# Designing a minibinder against a bacterial DUF3291 domain-containing protein

Target sequence: MFASVTRLRVRSLRYVPGFLWMTFLSQRQVVRAPEFVGGKLLIDARRTFWTLTAWGSERAMKAFRGSGPHAKVMPKLLEWCDEASYAHWISESDAIPSWPEAYEHLQSEGRLSRVAHPSRNHEAREFARPRLSPLIGQDLKPVRSSEGVSAR

Starting minibinder: MKKEKLVEAYEKTGNKVEGVYEFEEDGEDKAAYLKIRADGVDFKFKVDDEDDVYFLSEFGKVKMSLEQALFIIEVLVEEEEEEEEEEEE

Backbone model:
Amino acid sequence: MFASVTRLRVRSLRYVPGFLWMTFLSQRQVVRAPEFVGGKLLIDARRTFWTLTAWGSERAMKAFRGSGPHAKVMPKLLEWCDEASYAHWISESDAIPSWPEAYEHLQSEGRLSRVAHPSRNHEAREFARPRLSPLIGQDLKPVRSSEGVSAR
Amino acid sequence: MKKEKLVEAYEKTGNKVEGVYEFEEDGEDKAAYLKIRADGVDFKFKVDDEDDVYFLSEFGKVKMSLEQALFIIEVLVEEEEEEEEEEEE
Repeated sequence: MFASVTRLRVRSLRYVPGFLWMTFLSQRQVVRAPEFVGGKLLIDARRTFWTLTAWGSERAMKAFRGSGPHAKVMPKLLEWCDEASYAHWISESDAIPSWPEAYEHLQSEGRLSRVAHPSRNHEAREFARPRLSPLIGQDLKPVRSSEGVSAR
Repeated sequence: MKKEKLVEAYEKTGNKVEGVYEFEEDGEDKAAYLKIRADGVDFKFKVDDEDDVYFLSEFGKVKMSLEQALFIIEVLVEEEEEEEEEEEE
């Protein structure tokens, strides 16, 4: 199973409405994407948004990333965010990775995306641990009504 | 009705978030609007006559589930608390 984690910090509240709009457009895209297995979102402190997705293949994730609403938002993230990073890995489990596991991958092998107004932490490659207290999270599940019948 | 659930969620947060919280309903209009203002930024929701929920931004609208809209409202409470802590230093 191919896993992808993205951590984005929006640099000002004024950009959050547009960021949320695009995030939810991208969610409509991802839940219908081929080979999407599942994922989850986490809102962290200080306008930080975590997205975790799991896929049947890396190719499927890249096809999603390079098309539709998600591809159209990427240039805006350059301006809206002051921290942007991601990590990819192969998971041997068929369960969606935990946030601690995703953080470990981001910390050890994370890569920075370009942002126009990088924060000090972004430039230093420092990633705060996600807050695991009663944070607001959302599960993402594939929407395939014609394929929704399962044997067991 | 989903508009009633959104109003309930907004009212539940009314004492914990600073700013202007407005609920807009156009009289005989077939839609209900909820606008939450946090630190001068407007977050606007719409529930139409088919009971569909939308989030509205300057870039357009996006349909969402009731659960997703409630999720955003919870986020706004957390963001207001974070902004207040930063100002107090």

All structures and binding effects described here came from computation, and none was measured in an experiment.

## 1. Val41→Phe and Glu86→Arg

In the starting binder, Val41 on strand 3 rested against the target's Leu13, Arg14 and Pro17, while Glu86 on helix 2 formed a salt bridge with target Arg46. The double mutant was predicted to bind more weakly and was dropped. Phe41 no longer reached Pro17, and Arg86 found no lasting partner. Charge reversal beside an arginine was a plausible cost, though the ring may also have fitted poorly.

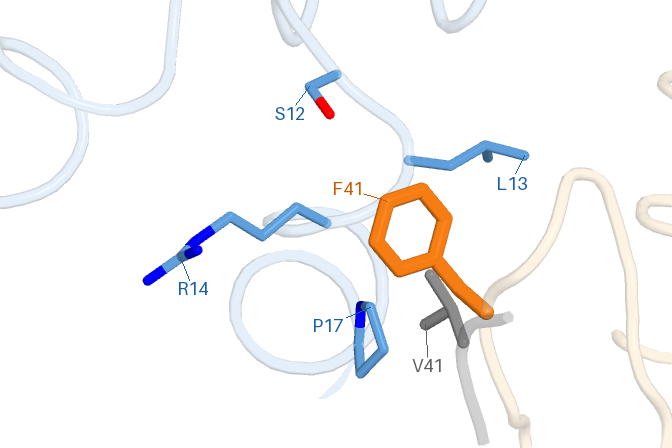
Val41→Phe near target Leu13, Arg14 and Pro17, with the old side chain in gray, the new one in orange and target residues in blue. Here and below, any dashes link polar atoms that lie close in one sampled model; some don't hold up in repeat predictions, and the text doesn't count them.

## 2. Val62→Glu

Binder Val62, on strand 5, lay against Trp21, Phe24 and Leu25 of a target helix. Glutamate here was predicted to be deleterious, so the parent stayed. Glu62 gained a salt bridge to target Arg28 but lost Leu25, and binder Phe59 lost some of its packing. The ion pair apparently could not repay the cost of putting a charge on a hydrophobic patch.

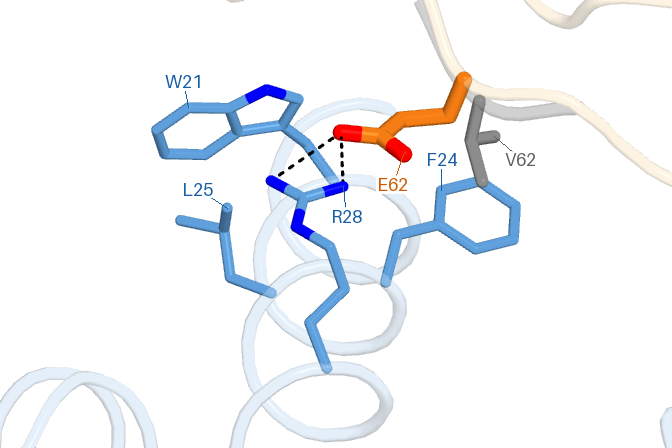
Val62→Glu with target Trp21, Phe24, Leu25 and Arg28, the old binder superimposed on the new pose.

## 3. Phe43→Arg and Val75→Ile

The binder's Phe43, on strand 3, covered target Leu13, Val16, Pro17 and Leu20, and its Val75, on helix 2, touched target Ile43. Predicted binding became much weaker, and the pair was discarded. No reliable pose emerged. Placing a charge among nonpolar side chains seemed a likelier cause than the conservative isoleucine, but neither was tested alone.

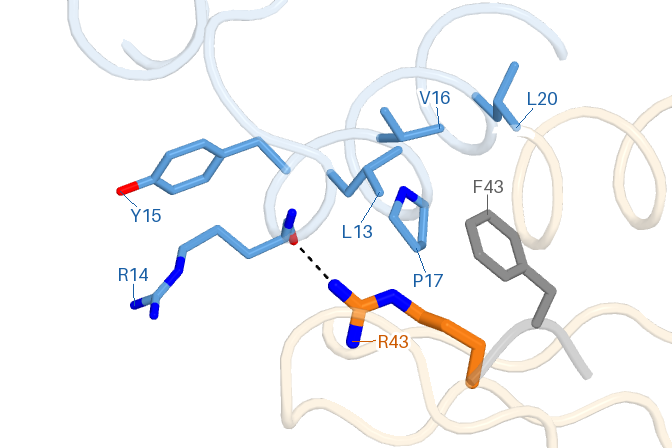
Phe43→Arg beside target Leu13, Val16, Pro17 and Leu20.

## 4. Phe43→Leu and Val62→Thr

This round changed both binder residues that sat against the target helix in rounds 2 and 3: Phe43 at Leu13 through Leu20, and Val62 at Trp21 through Leu25. The combination was predicted to be strongly deleterious and was not kept. Again the binder could not be placed with confidence. Losing a ring and adding a hydroxyl may together have removed too much hydrophobic contact.

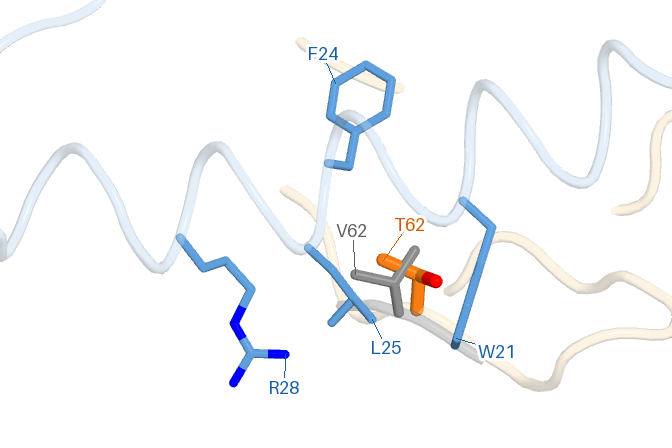
Val62→Thr near target Trp21, Phe24, Leu25 and Arg28, the variant superimposed on the parent's pose.

## 5. Met64→Ile and Gln68→Asn

Met64, in a binder loop, and Gln68, on helix 2, both touched target Phe24, and Gln68 also hydrogen-bonded to target Gln27. This variant was predicted to bind more tightly and became the parent. Both new residues stayed on Phe24, Asn68 bonded to target Gln138 instead, and binder Phe55 now reached Phe24 too. More compact side chains may have let the binder settle around that ring, outweighing the loss of contacts by binder Glu79 and Glu83.

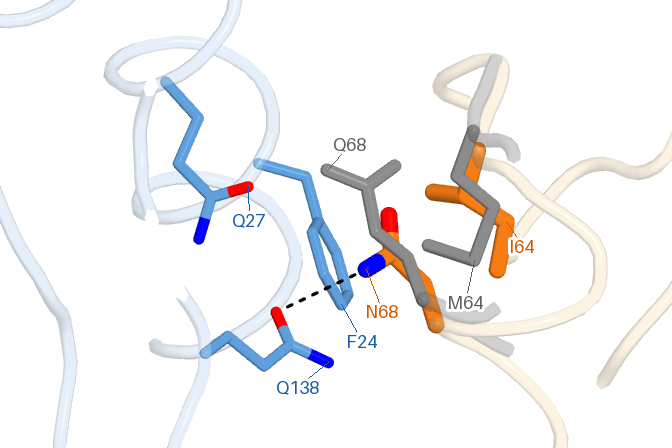
Met64→Ile and Gln68→Asn with target Phe24, Gln27 and Gln138.

## 6. Ser57→Val

Ser57, on the binder's strand 4, sat against target Trp21. With valine there, the design was predicted to bind far more weakly and was set aside. Val57 added contact with target Pro17, but binder Phe43, Phe55 and Phe59 each lost some packing. The larger side chain probably acted as a wedge, holding its aromatic neighbors off the target helix.

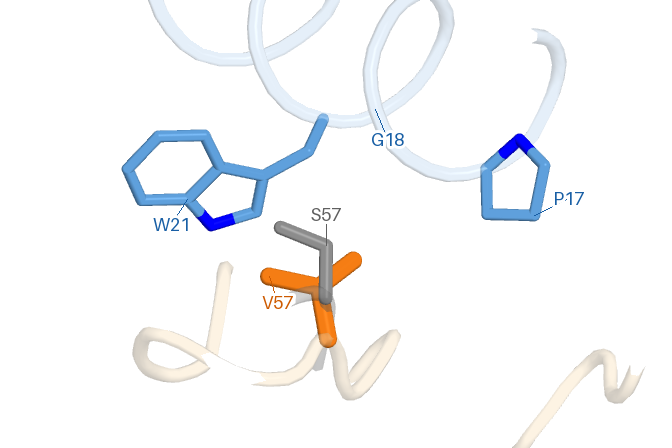
Ser57→Val next to target Pro17, Gly18 and Trp21.

## 7. Phe59→Asn and Glu87→Asp

From a binder loop, Phe59 reached target Gly18, Trp21, Lys76 and Trp80, whereas Glu87 on helix 2 only grazed target Arg9 and Arg46. The mutations were predicted to be highly deleterious, and the parent remained. Asn59 kept only Trp21, Asp87 had no stable contact, and the hydrogen bonds from the backbone of binder Gly60 and Lys61 to Trp21 vanished. Losing the ring was the likelier cause, since it may have anchored the loop.

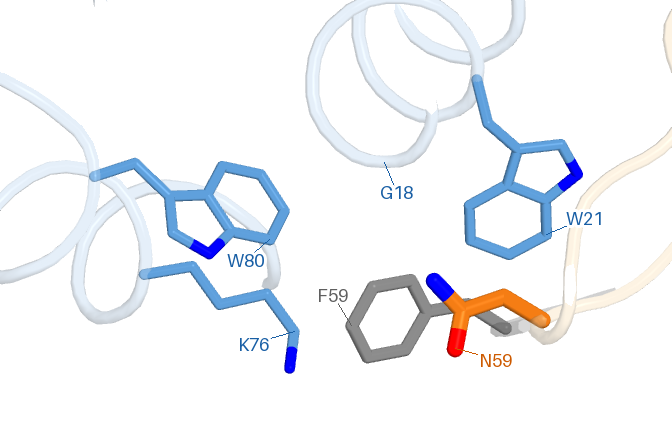
Phe59→Asn with target Gly18, Trp21, Lys76 and Trp80.

## 8. Glu85→Asp

Glu85, near the end of the binder's helix 2, just brushed target Arg46. Shortening it was predicted to be neutral, and the mutation was not adopted. Asp85 made no persistent contact, and binder Glu86 came off Arg46, suggesting that this edge contributed little.

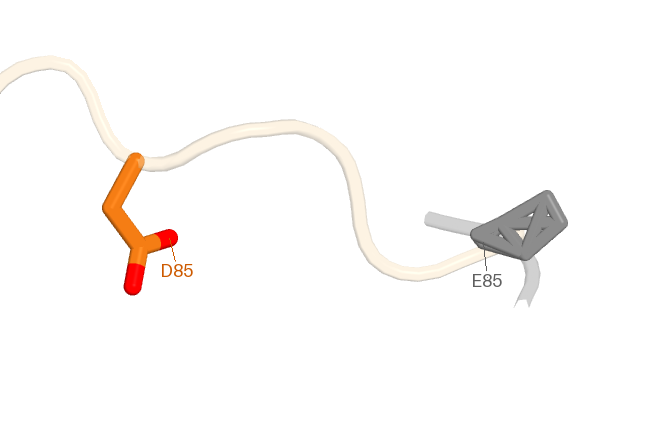
Glu85→Asp, the old binder superimposed on the new pose, with no target residue near enough to draw.

## 9. Lys61→Glu

Binder Lys61, on strand 5, made a backbone hydrogen bond to target Trp21. Reversing its charge left predicted binding about the same, so the parent stood. Glu61 kept the bond, which made sense for an interaction that did not involve the side chain.

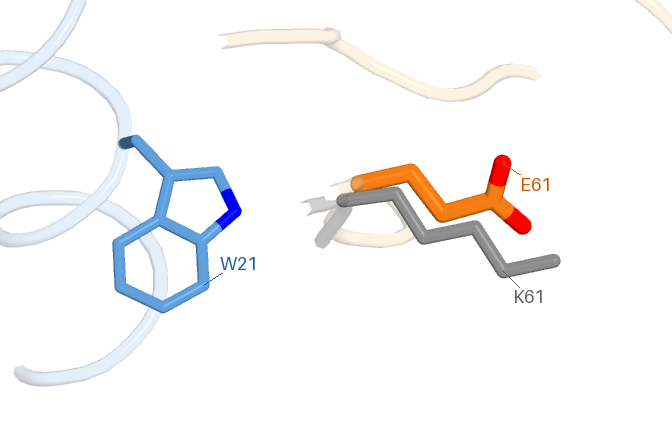
Lys61→Glu beside target Trp21.

## 10. Val75→Asn and Glu78→Tyr

On the binder's helix 2, Val75 touched target Ile43, and Glu78 paired with target Arg131. Together these mutations were predicted to be neutral and were not carried forward. Asn75 still met Ile43, while Tyr78 exchanged the salt bridge for packing against target Pro134 and Leu135. Gains and losses may have cancelled, or neither original residue contributed much.

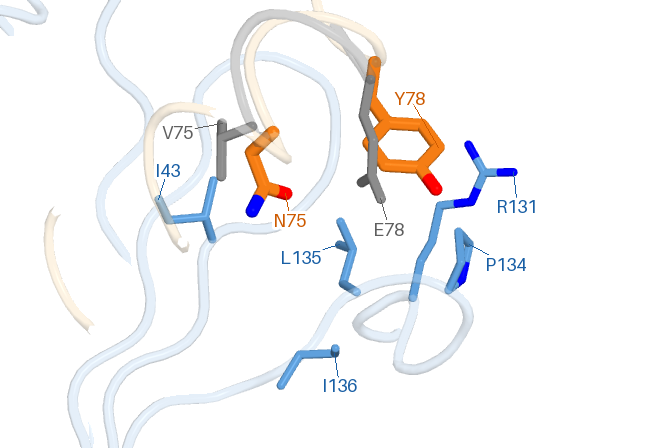
Val75→Asn and Glu78→Tyr with target Ile43, Arg131, Pro134 and Leu135.

## 11. Phe59→Asp and Ile64→Phe

In the parent, Phe59 lay among target Gly18, Trp21, Lys76 and Trp80, and Ile64 leaned on target Phe24. The variant was predicted to bind much more weakly and was abandoned. It gave no dependable pose. A carboxylate would be expected to suit the tryptophans poorly, in keeping with round 7, though crowding by Phe64 could also have contributed.

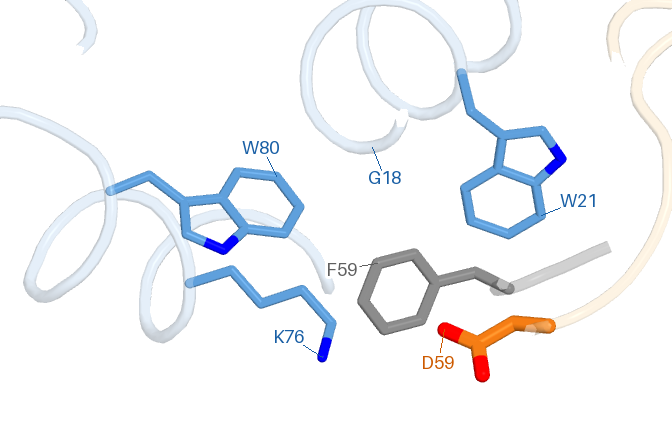
Phe59→Asp near target Gly18, Trp21, Lys76 and Trp80, the variant superimposed on the parent's pose.

## 12. Phe71→Tyr

Phe71, on the binder's helix 2, contacted Ile43 on a target strand and Leu135 and Ile136 in a target loop. Adding a hydroxyl was predicted to be beneficial, and this design became the parent. Tyr71 hydrogen-bonded to the backbone of Ile43 and packed against Ile43, Ile136, Gly137 and Gln138. The gain may have come from that bond, from the ring's altered seating, or from both.

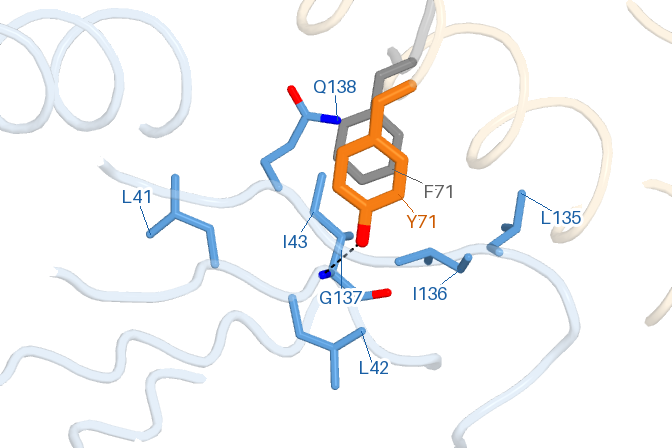
Phe71→Tyr with target Ile43, Leu135, Ile136, Gly137 and Gln138.

## 13. Lys63→Pro

Lys63, on the binder's strand 5, had only glancing contact with target Arg28. The proline variant was predicted to bind more weakly and was not retained. Pro63 touched target Phe24, but the pose shifted. Helix 2 gained contacts while binder Phe43 left target Leu20 and binder Phe55 left Trp21 and Phe24. Proline restricts the backbone and lacks an amide hydrogen, so it may have distorted the strand.

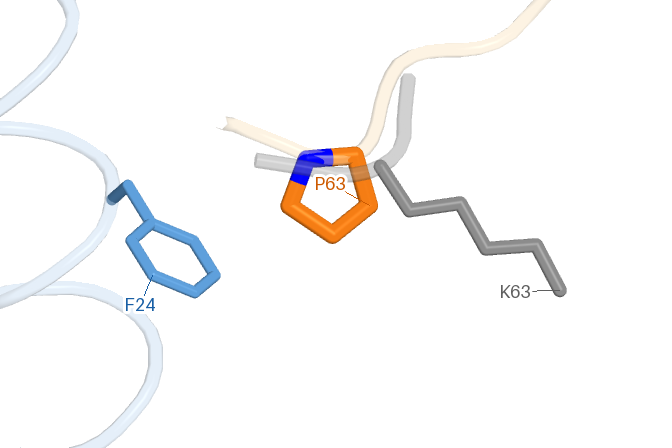
Lys63→Pro beside target Phe24, the old binder superimposed on the new pose.

## 14. Phe43→Val and Ser57→Met

Binder Phe43 spanned target Leu13, Val16, Pro17 and Leu20, and binder Ser57 adjoined target Trp21. A large drop in predicted binding followed, and the parent was kept. Val43 scarcely reached Pro17, Met57 pressed on Pro17 and Trp21, and the binder moved, with Phe59 leaving target Gly18 and Trp80. Lost coverage at 43 and extra bulk at 57, as in round 6, probably both hurt.

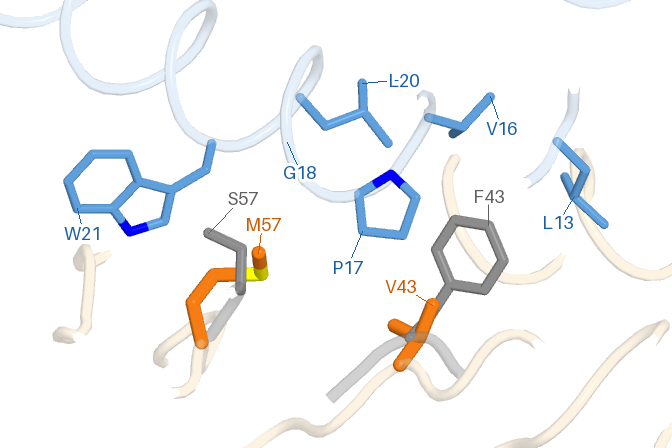
Phe43→Val and Ser57→Met along target Leu13, Val16, Pro17, Leu20 and Trp21.

## 15. Phe43→Tyr and Glu67→Trp

Binder Phe43, on the same nonpolar patch, was mutated alongside Glu67, a helix 2 residue that skimmed target Gln138. The pair was predicted to be neutral and was not taken up. Tyr43 held target Val16 and Leu20 but not Leu13 or Pro17, and Trp67 remained peripheral. Compared with the arginine, leucine and valine variants, this suggested that an aromatic ring mattered at 43.

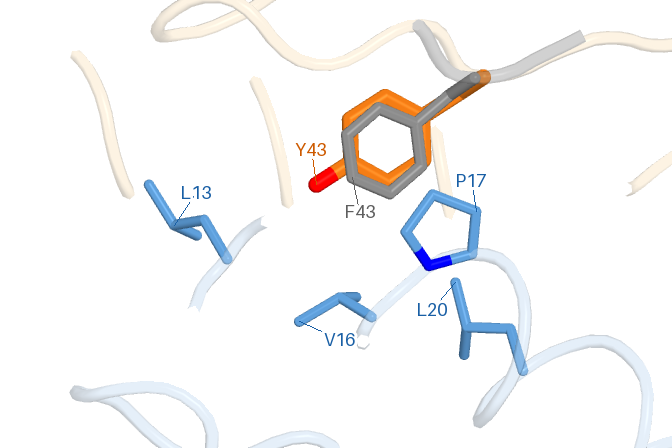
Phe43→Tyr with target Leu13, Val16, Pro17 and Leu20.

## 16. Val75→Phe and Glu79→Tyr

On the binder's helix 2, Val75 reached only target Ile43, and Glu79 hovered at the edge of target Asp44, Ala45 and Arg46. With both replaced, the design was predicted to bind more tightly and took over as parent. Phe75 contacted target Leu13, Val16, Ile43, Arg47 and Phe49, while Tyr79 lay against Leu13 and Arg47. The rings seemed to fill space left open between the target's helix and strands, though their separate contributions were unresolved.

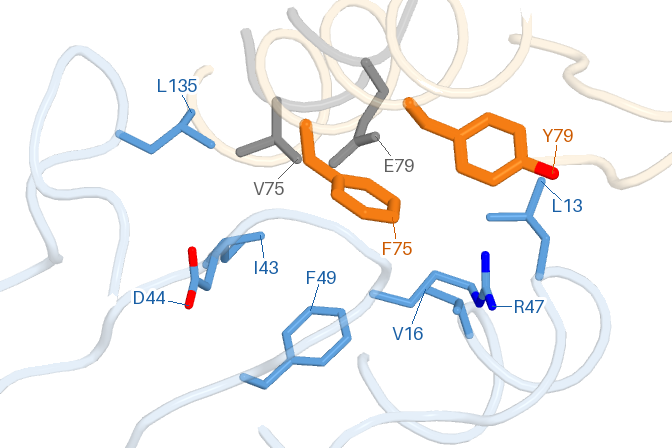
Val75→Phe and Glu79→Tyr with target Leu13, Val16, Ile43, Arg47 and Phe49.

## 17. Tyr71→Phe and Glu74→Gln

Binder Tyr71 hydrogen-bonded to the backbone of target Ile43 and packed along Ile136 to Gln138, while Glu74, also on helix 2, was barely within reach of target Leu135. Predicted binding was essentially unchanged, and the parent stayed. Phe71 lost the bond but picked up target Phe24, Leu41 and Phe49, and Gln74 met Ile136. The hydroxyl thus appeared dispensable in this setting, perhaps because new packing compensated.

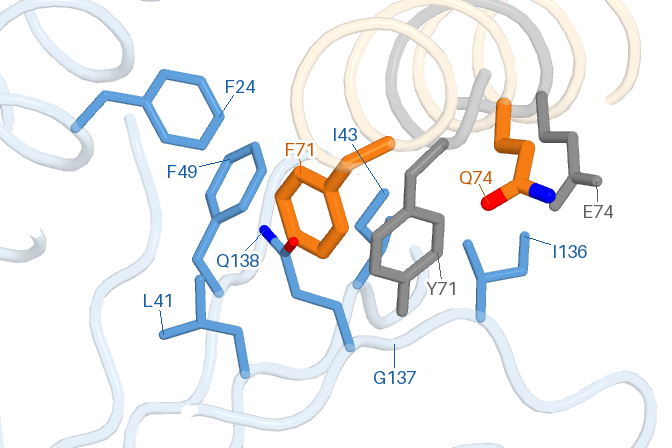
Tyr71→Phe and Glu74→Gln with target Phe24, Leu41, Ile43, Phe49 and Ile136.

## 18. Phe59→Tyr and Phe75→Asp

Binder Phe59 sat against target Gly18, Trp21, Lys76 and Trp80, and binder Phe75 occupied the site around target Leu13, Val16, Ile43 and Phe49. This combination was predicted to be severely deleterious and was rejected. Tyr59 kept its contacts apart from Lys76, whereas Asp75 gave up the ring's packing for a salt bridge to target Arg131. Emptying that hydrophobic site and introducing a charge was the more probable cause.

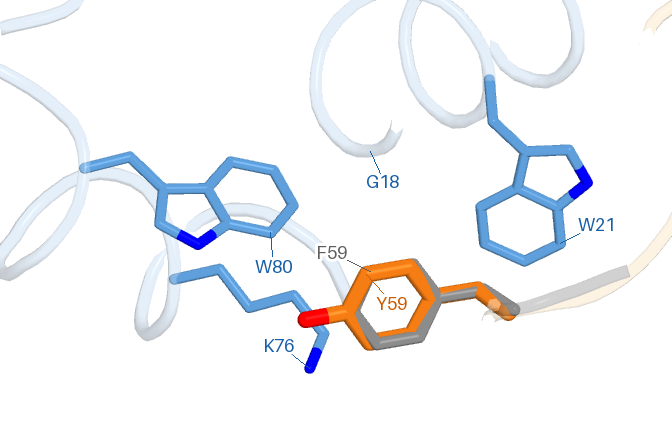
Phe59→Tyr with target Gly18, Trp21, Lys76 and Trp80.

## The final design and what the predictions favored

The best design came from round 16 and carried Met64→Ile, Gln68→Asn, Phe71→Tyr, Val75→Phe and Glu79→Tyr. It was predicted to bind far more tightly than the starting binder, with a confidently modelled interface.

Final sequence: MKKEKLVEAYEKTGNKVEGVYEFEEDGEDKAAYLKIRADGVDFKFKVDDEDDVYFLSEFGKVKISLENALYIIEFLVEYEEEEEEEEEE

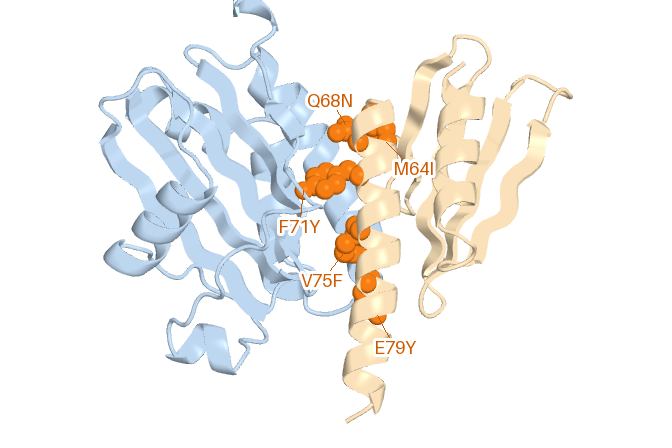
The final complex, with the target in pale blue, the binder in pale orange and side chains that differ from the start as orange spheres.

The predictions favored a broad hydrophobic cover over the target helix from Leu13 to Leu25. On the binder, that meant aromatic rings at 43, 55 and 59, although 55 was never mutated. It also meant valine at 41 and 62, a small serine at 57, and the pairing of Ile64 and Asn68 around target Phe24.

Along the binder's helix 2, they favored tyrosine or phenylalanine at 71 against target Ile43, together with Phe75 and Tyr79 reaching toward target Leu13 and Arg47. Binder positions 61, 67 and 85 tolerated the changes tried.

They disfavored bulk at binder position 57, proline at 63, and variants that removed the rings at 43, 59 or 75, though those removals always came with a second mutation. Above all, they argued against trading hydrophobic packing for charge: new salt bridges from positions 62 and 75 both came with weaker predicted binding.